# Antibody Mutations at the Surface of an EthD Domain-Containing Protein

Target, an EthD domain-containing protein from leotiomyceta: MASTTSPNTSQATVLYPNTDASTFDLEYYLKTHMPLVDEHWGPKGLKGWTITKYVTADGNEPKFSIAAVLTWESDAHALDALKSEAAKIVLGDIPKFSNVEPVVMLGSVIAAKGSMS

Starting binder, an antibody Fv with heavy and light chains: VH: EVQLVESGGDLVKPGGSLKLSCAASGFTFSDYWMSWVRQTPDKRLEWVATIKDDGSETYYPDTVKGRFTISRDNAKNTLYLQMSSLKSEDTAMYYCTRLPYSKWYNFDIEFYWGQGTSVTVSS VL: NIMMTQSPSSLAVSAGEKVTMNCKSSQSLFHLYPFQDYLAWYQQKPGQSPKLLIYWASDRASGVPDRFTGSGSGTDFTLTISSVQTEDLAVYYCHQFYKKPPFTFGGGTKLEIK

A model of the two together, with the target as the first chain:
């Protein structure tokens, strides 16, 4: 995955809030949901993704439990994928593993430095 | 099948009152926000009132606020619009509408419309 | 309240012609989740209740012919009929359903067939 995060690529960052009542089924997410993402968005220029599980540090609970960062070849690829019929399938699957609405952000990578994997 | 049947439309004089009803069937009424929308003689559609699925919140435009009251009886699957201090500009076809299911995960955004009930406010 | 402005207010065309009508909102109807514009188009034929034609700005409702295309994003939206049929005589309304009431309508575009 050495070149998935480069200047001029586009990223969607998906954050799942961590609240007292929130739940997140990580096994379903990794085993079922992310393969669904690959199936539907891989052909549309998805270059790769990372999933981060945030940890308790200094005794404070993180504001978000899980983050996904998805990288597309360009802004145009990301927009086409997110507006596609396939997006309804991918985004509609979220209730299967999360009882909270995700926070979604979209942006362009403006700088990167390699060899951090 | 989703059905919305309005009733209670009539000819009334300015300053009069009228209560409209909408009988709902074919869906779980208490899961949906509901609205009244009116169509004036010039064919413009105007939002009139909205009520939350449990009835705890109501919303009105300034043109009817204080004169119209939306309410619902979830046990009877019925939506109401109580109209008072009626004016000639309230003359319209009044439609009962079902708003899309209000949960964040719902992507089915169908609005359903009844057939309407006619209100004429004339001297 | 979000104001919706439609243009033109009316137009007349011959069957088979392409028709374009516009809708503008006073604020953006786009939201990153579910990455959609909260804009619908309704068709109202004479003597009938309004019927859903397009939702999410560009998705056709069930049974709507391919000649109807919704496009645009943010504040500017377009409904196009690629080859108008005689049964398309109607008033067309855009409608925003962004988040919470009030959900408001454009003033309508009346389509007549010559």
């Amino acid at each position: 995955m050495a070149s998935t995060t480069s200047p001029n690529t586009s990223q969607a960052t998906v954050l799942y809030p961590n609240t007292d009542a929130s739940t997140f089924d990580l096994e379903y997410y990794l085993k079922t949901h992310m393969p669904l993402v690959d199936e539907h968005w891989g052909p549309k220029g998805l270059k790769g993704w990372t999933i981060t599980k945030y940890v308790t540090a200094d005794g404070n609970e993180p504001k978000f439990s899980i983050a996904a960062v998805l990288t597309w070849e360009s802004d145009a690829h990301a927009l086409d994928a997110l507006k596609s019929e396939a997006a309804k399938i991918v985004l509609g699957d979220i209730p299967k593993f999360s009882n909270v609405e995700p926070v979604v952000m979209l942006g362009s990578v403006i700088a990167a430095k390699g060899s951090m994997s | 099948e989703v059905q919305l049947v309005e009733s209670g439309g009539d000819l009334v004089k300015p300053g009069g009152s009228l209560k409209l009803s909408c009988a709902a069937s074919g869906f779980t009424f208490s899961d949906y926000w509901m609205s009244w929308v009116r169509q004036t003689p010039d064919k413009r559609l105007e939002w009139v009132a909205t009520i939350k699925d449990d009835g705890s919140e109501t919303y009105y435009p300034d043109t009817v606020k204080g004169r119209f009251t939306i309410s619902r009886d979830n046990a009877k699957n019925t939506l109401y619009l109580q109209m008072s201090s009626l004016k000639s500009e309230d003359t319209a076809m009044y439609y009962c509408t079902r708003l899309p299911y209000s949960k964040w995960y719902n992507f089915d955004i169908e609005f359903y419309w009844g057939q309407g009930t006619s209100v004429t406010v004339s001297s | 309240n979000i104001m919706m402005t439609q243009s033109p207010s009316s137009l007349a065309v011959s069957a088979g012609e392409k028709v374009t009508m516009n809708c503008k909102s006073s604020q953006s109807l786009f939201h990153l989740y579910p990455f959609q514009d909260y804009l619908a188009w309704y068709q109202q034929k004479p003597g009938q209740s309004p019927k859903l034609l397009i939702y999410w700005a560009s998705d056709r409702a069930s049974g709507v012919p391919d000649r109807f295309t919704g496009s645009g994003s943010g504040t500017d939206f377009t409904l196009t009929i690629s080859s108008v049929q005689t049964e398309d005589l109607a008033v067309y309304y855009c409608h925003q359903f962004y988040k919470k009431p009030p959900f408001t309508f454009g003033g309508g575009t009346k389509l007549e067939i010559k």

Numbering runs straight along each chain as shown, not by an antibody scheme. Every structure and verdict here is a prediction model's reading of the interface; none is a lab measurement.

The target site combines helix residues (L79, L82, K83, E85, K88, L91, I94, P95), strand residues (V104, L106) and a loop, S98 to P102. It is largely greasy, with a few charges. In the starting model, heavy-chain W104, Y105 and F107 and light-chain L32, Y33 and F35 lie against it. Light-chain D59 pairs with target K88 but also sits near the like-charged E85.

## Heavy-chain Y105->F and F107->L, light-chain Y33->H and F35->Y

Do these four mutations make a weaker binder of the target? Y105 rests on target P95, and F107 on L91. Y33 covers L91, I94, E101, P102 and V104, while F35 sits among L79, L82, K83 and L106.

Yes, much weaker, by prediction. The model finds no trustworthy placement for any of the four new side chains. F35->Y may hurt by bringing a polar hydroxyl among leucines, but the mutations come together and none can be singled out.

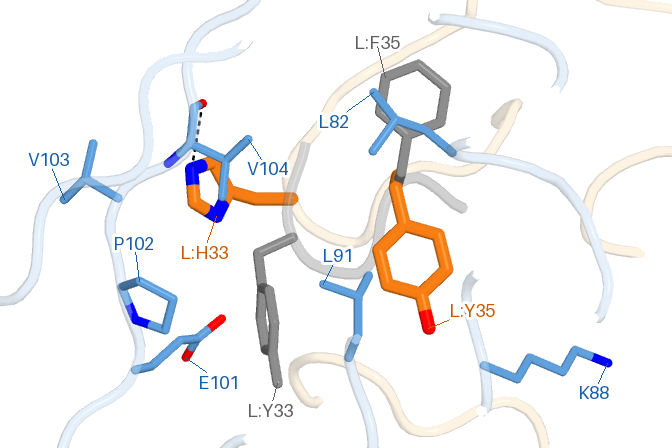
Light-chain Y33->H and F35->Y near target L82, K88, L91, E101, P102, V103 and V104, with old side chains gray, new ones orange and target residues blue. Each close-up shows one of several predicted models, with close polar atoms joined by dashes; some don't hold up in repeat predictions, and the text doesn't count them.

## Light-chain Y33->D

We are deciding which designs to keep: should this variant bind worse than the running best, still the starting design? Y33 spans target L91, I94, E101, P102 and V104.

Yes, far worse, the model predicts, and D33 has no reliable position. Aspartate gives up the aromatic ring and brings a negative charge near E101, a likely reason for the loss.

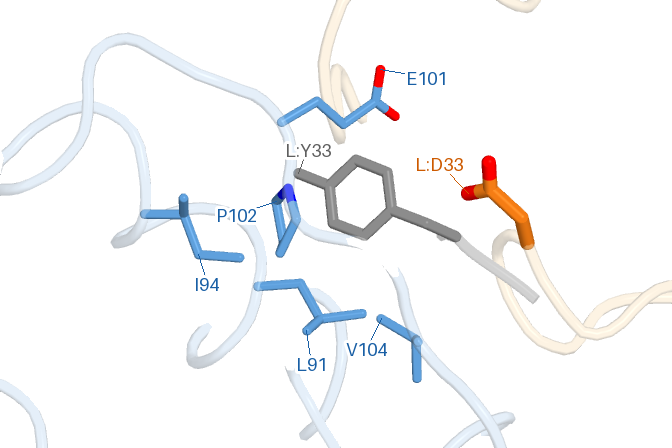
Light-chain Y33->D with target L91, I94, E101, P102 and V104.

## Heavy-chain F107->W, light-chain L32->Y, Y33->R and P34->L

Does this set affect how the binder binds? F107 rests on target L91, L32 on V104, and Y33 on its wide patch from L91 to V104. P34 only grazes L91.

It seems to: predicted binding weakens greatly, and the new contacts cannot be read with confidence. A charged arginine probably suits Y33's mostly greasy surroundings poorly, though the set doesn't isolate it.

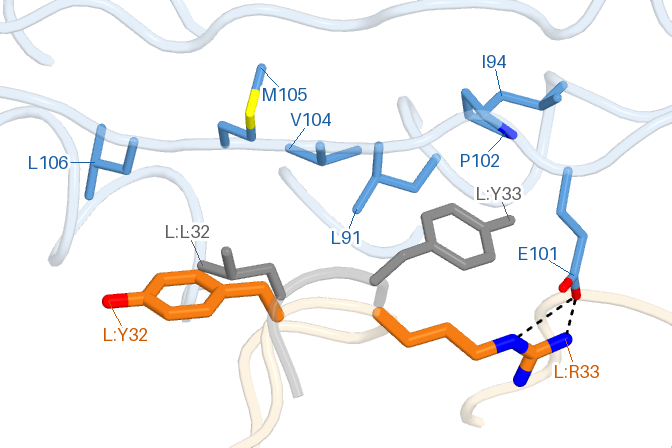
Light-chain Y33->R and L32->Y with target L91, I94, E101, P102, V104, M105 and L106.

## Heavy-chain W104->R and Y105->V, light-chain H31->R and Y33->R

Tighter, looser or the same? W104 covers target I94, P95, V100, E101 and P102; Y105 touches P95; H31 brushes E101; Y33 has the broad contact already described.

Much looser, by prediction, with no dependable pose for the replacements. Three aromatic rings are lost at once, which probably strips away nonpolar contact, but the blame can't be divided.

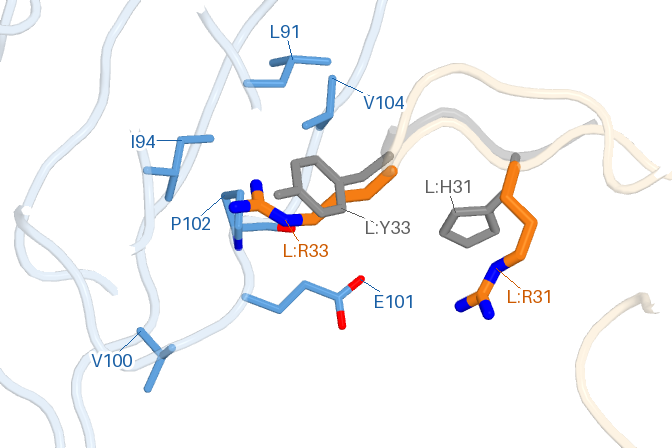
Light-chain Y33->R and H31->R, with the variant laid onto the earlier design's pose, near target L91, I94, V100, E101, P102 and V104.

## Light-chain L32->I, F35->L and D37->N

Better binder, worse binder or equivalent? L32 meets target V104, and F35 meets L79, L82, K83 and L106. D37 has no lasting contact with the target.

A far worse binder, the model expects, and it cannot place the new side chains firmly. Leucine at 35 is smaller than phenylalanine and has no ring, so it may cover the leucines less well. The other two mutations may also contribute.

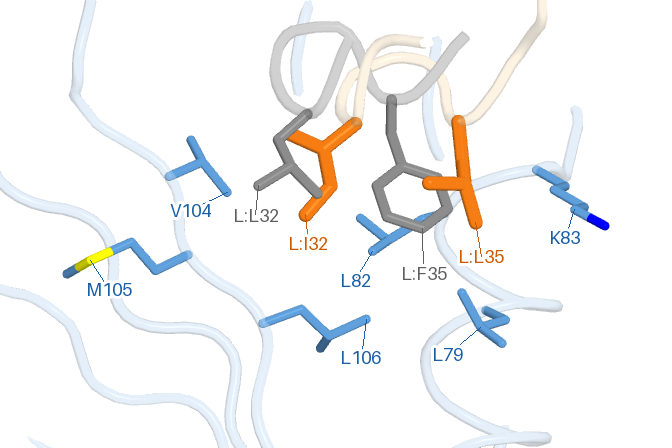
Light-chain F35->L and L32->I with target L79, L82, K83, V104, M105 and L106.

## Heavy-chain F107->W, light-chain P34->A, Q36->N and D37->A

Is complex formation favoured or disfavoured by this set? F107 lies on target L91, P34 grazes the same leucine, Q36 grazes K88, and D37 has no steady contact.

Strongly disfavoured, by prediction. None of the new residues settles into a believable position. Most of the old contacts are slight, so they don't explain so large a drop.

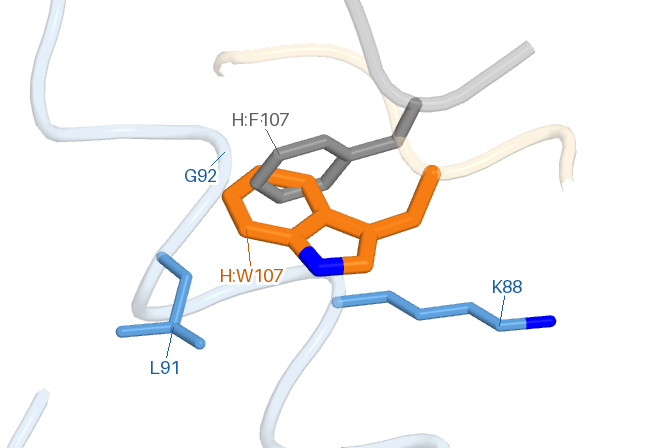
Heavy-chain F107->W with target K88, L91 and G92.

## Heavy-chain W104->S

Does this single mutation make the binder weaker? W104 covers target I94, P95, V100, E101 and P102.

Yes, weaker, by prediction. S104 keeps no steady contact, although light-chain L32 picks up target L106. Serine is small and polar, so it probably can't replace the broad indole surface.

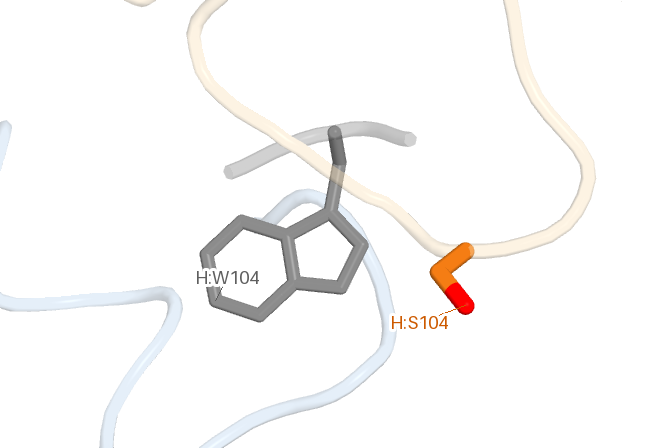
Heavy-chain W104->S, with the old binder laid onto the new pose and no target residue close enough to draw.

## Light-chain L32->I, Y33->W, D37->M and D59->E

Would you expect this variant to bind the target worse than the running best? L32 touches target V104, and Y33 reaches from L91 to V104. D37 makes no steady contact, and D59 forms a salt bridge with K88 while crowding E85.

Yes, far worse, by prediction, with all four replacements poorly placed. Tryptophan keeps an aromatic ring at 33 but is bulkier, and that extra size may not fit. The set leaves this unproven.

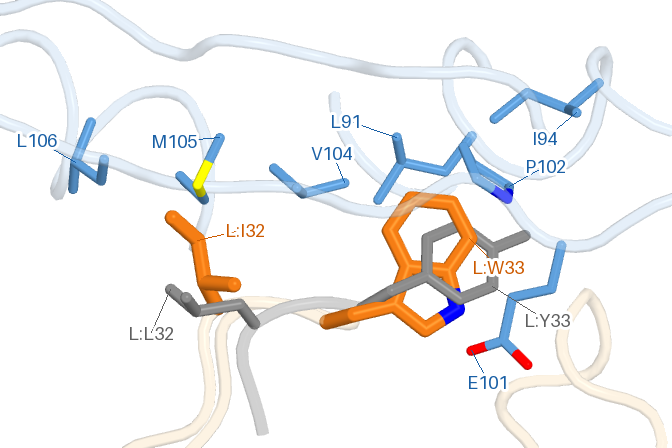
Light-chain Y33->W and L32->I with target L91, I94, E101, P102, V104, M105 and L106.

## Light-chain Q36->G

Does this mutation affect how the binder binds? Q36 merely brushes target K88.

It seems to: binding is predicted to weaken greatly, and G36 has no confident placement. So slight a contact doesn't account for that. Glycine's flexibility may unsettle the loop, but this is only an inference.

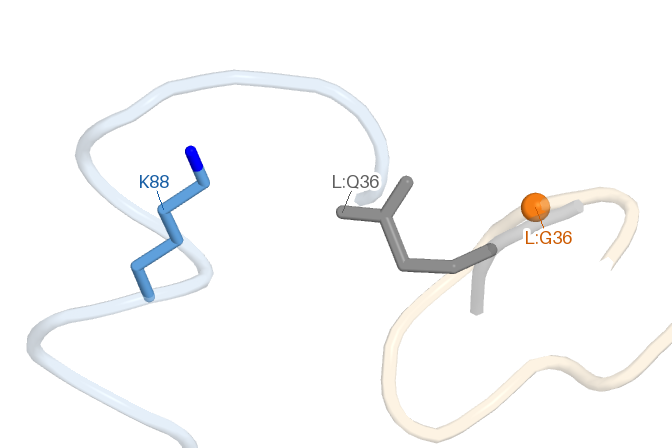
Light-chain Q36->G with target K88.

## Heavy-chain F107->E

Tighter, looser or the same? F107 rests on target L91.

Much looser, in the model's view, with E107 left without a credible pose. A negative charge is probably a poor substitute for a greasy ring beside leucine.

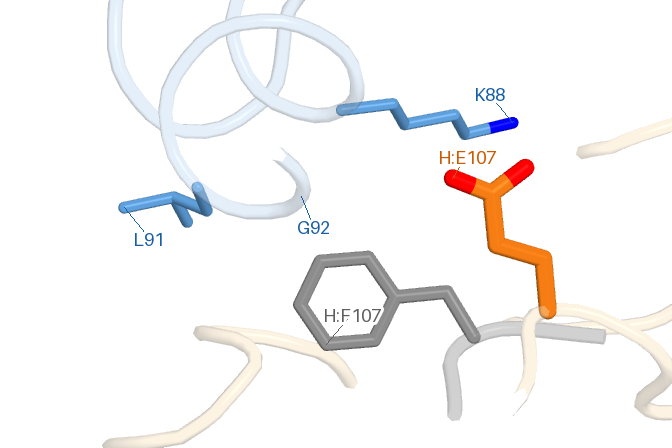
Heavy-chain F107->E, with the variant laid onto the earlier design's pose, near target K88, L91 and G92.

## Heavy-chain K103->E

Better, worse or equivalent? K103 has no steady contact with the target, and this mutation reverses its charge.

A better binder, by prediction, so E103 is carried forward. E103 makes no steady contact either. Nearby, W104 gains target S98, while light-chain Y33 loses V104. The contacts don't clearly explain the gain; the effect of the charge change may be indirect.

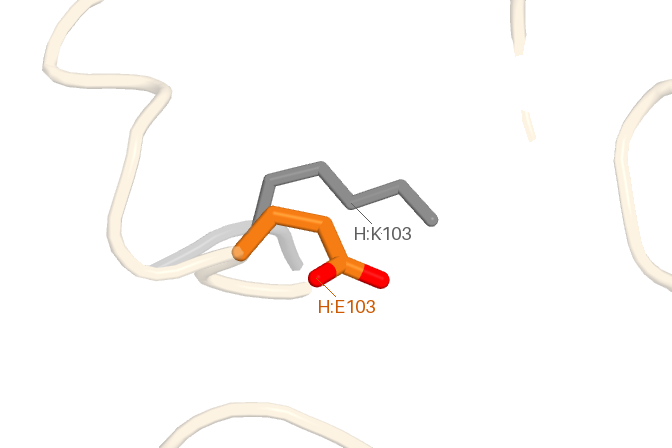
Heavy-chain K103->E, with no target residue close enough to draw.

## Heavy-chain L99->G and S102->L, light-chain K100->T

With E103 in place, is complex formation favoured or disfavoured by these three mutations? None of the original residues holds a steady contact with the target.

Favoured, by prediction, and all three join the running best. The replacements don't touch the target steadily either, so the contacts leave the gain unexplained, and no one mutation earns the credit.

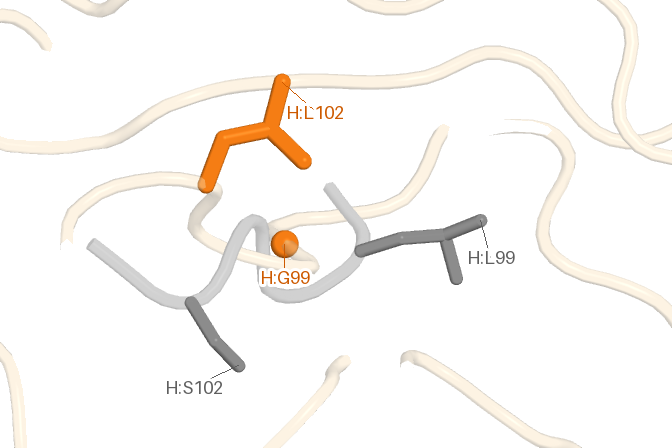
Heavy-chain L99->G and S102->L, with no target residue close enough to draw.

## Heavy-chain W104->F and Y105->F, light-chain H31->S and F103->W

Does this set make the binder weaker? In the running best, W104 now covers target I94, P95 and the whole loop from S98 to P102. Y105 sits on P95, H31 grazes E101, and F103 has no steady contact.

Yes, weaker, by prediction. F104 keeps much of the patch but loses S98 and P102. F105 only skims P95, S31 loses its touch on E101, and W103 gains nothing steady. Phenylalanine's smaller ring may explain part of the loss at 104.

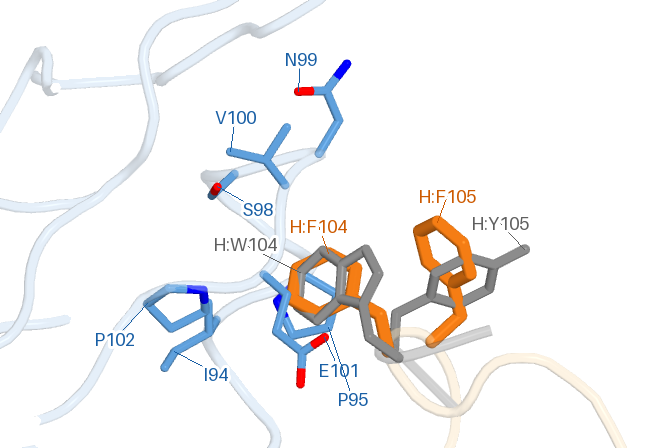
Heavy-chain W104->F and Y105->F with target I94, P95, S98, N99, V100, E101 and P102.

## Heavy-chain W104->T

Should this variant bind worse than the running best? W104 still holds its broad patch from target I94 to P102.

Yes, far worse, the model predicts. T104 only grazes E101. Heavy-chain F107 gains K88, but light-chain Y33 loses its hydrogen bond to the backbone of L91. Threonine is probably too small to cover what tryptophan covers.

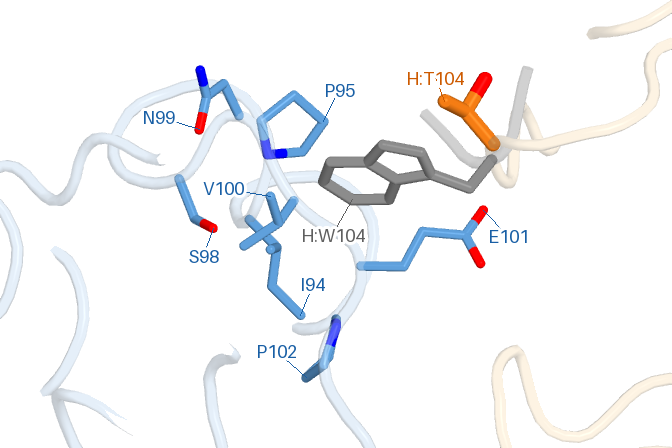
Heavy-chain W104->T with target I94, P95, S98, N99, V100, E101 and P102.

## Heavy-chain N106->S and F107->N, light-chain H31->A and L32->Y

Does this set affect how the binder binds? N106 has no steady contact. F107 rests on target L91 and G92, H31 grazes E101, and L32 touches V104 and L106.

It seems to: binding is predicted to improve, and all four mutations are kept. Y32 still meets V104 but drops L106, while S106, N107 and A31 make no steady contact. Contacts are lost overall, so they don't explain the gain, and the credit stays shared.

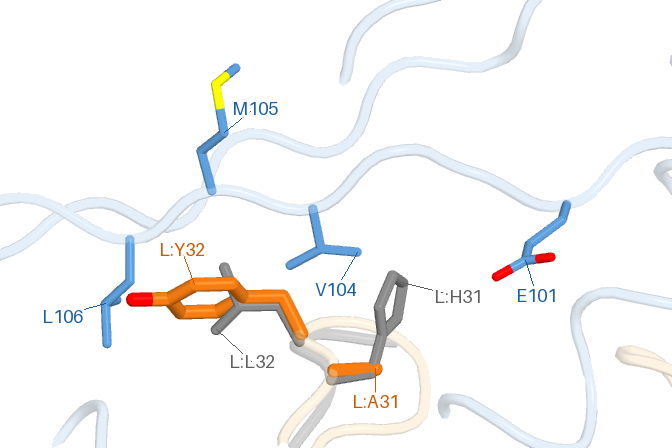
Light-chain L32->Y and H31->A with target E101, V104, M105 and L106.

## Heavy-chain Y105->F, light-chain Y32->P, Y33->F and P34->I

Tighter, looser or the same? Y105 rests on target P95, and the newly kept Y32 on V104. Y33 lies on L91, I94, E101 and P102 and hydrogen-bonds to the backbone of L91. P34 grazes L91.

Much looser, by prediction, with no trustworthy pose for the new residues. Phenylalanine lacks the hydroxyl that Y33 uses for its hydrogen bond, which may matter here, though three other mutations accompany it.

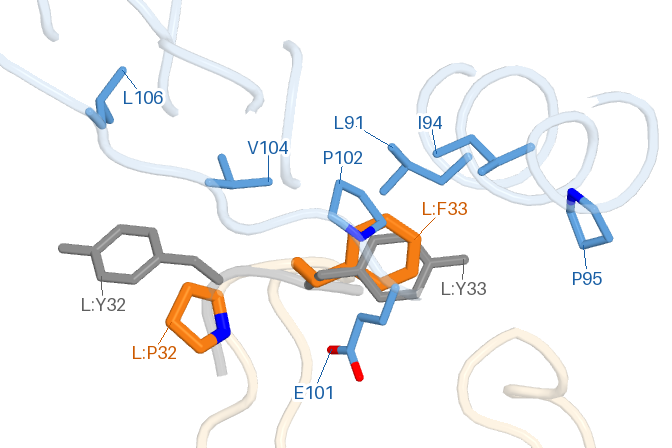
Light-chain Y33->F and Y32->P with target L91, I94, P95, E101, P102, V104 and L106.

## Heavy-chain Y105->F, light-chain Y33->W and F35->Y

Better, worse or equivalent? Y105 sits on target P95. Y33 has the contacts and hydrogen bond just described, and F35 lies among L79, L82 and K83.

A far worse binder, the model predicts, and the new side chains can't be placed reliably. Tryptophan's different size and shape may disturb the fit at 33, but the three mutations aren't separated.

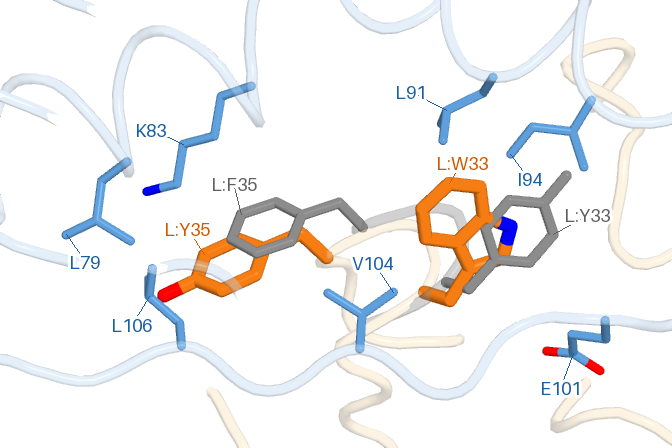
Light-chain Y33->W and F35->Y with target L79, K83, L91, I94, E101, V104 and L106.

## The final design

The overall best carries heavy-chain L99->G, S102->L, K103->E, N106->S and F107->N, with light-chain H31->A, L32->Y and K100->T: VH: EVQLVESGGDLVKPGGSLKLSCAASGFTFSDYWMSWVRQTPDKRLEWVATIKDDGSETYYPDTVKGRFTISRDNAKNTLYLQMSSLKSEDTAMYYCTRGPYLEWYSNDIEFYWGQGTSVTVSS VL: NIMMTQSPSSLAVSAGEKVTMNCKSSQSLFAYYPFQDYLAWYQQKPGQSPKLLIYWASDRASGVPDRFTGSGSGTDFTLTISSVQTEDLAVYYCHQFYKTPPFTFGGGTKLEIK

It is predicted to bind far better than the starting design, with a confidently modelled interface.

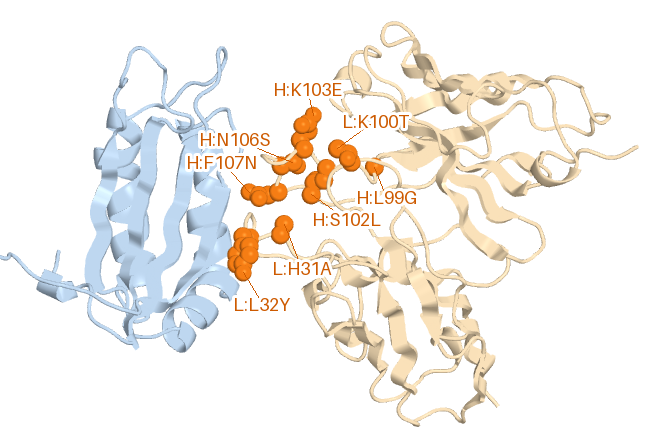
The whole final complex, with the target pale blue, the binder pale orange and side chains that differ from the start shown as orange spheres.

## What this target wants from a binder

The predictions favor a broad aromatic side chain at heavy-chain 104, against target I94, P95 and the N99 to P102 loop. Serine and threonine each lose there on their own; arginine and phenylalanine lose only in company. Light-chain 33 favors tyrosine, which combines a ring with a hydrogen bond to the backbone of L91. Aspartate fails there alone, while histidine, arginine, tryptophan and phenylalanine fail within sets.

Keeping phenylalanine at light-chain 35, against L79, L82 and K83, and tyrosine at heavy-chain 105, on P95, looks prudent, though neither position is tested alone. Tyrosine at light-chain 32 can serve against V104, but it appears in both a losing and a winning set.

For charge, the final model pairs light-chain D59 with K88 and light-chain K99 with E101, so both are sensible to keep. Avoid glutamate at heavy-chain 107; asparagine is acceptable there, at least alongside its companions. Avoid glycine at light-chain 36 too, even though glutamine barely meets the target. Finally, residues without direct contact deserve attention: heavy-chain K103->E alone improves the prediction, for reasons the contacts don't reveal.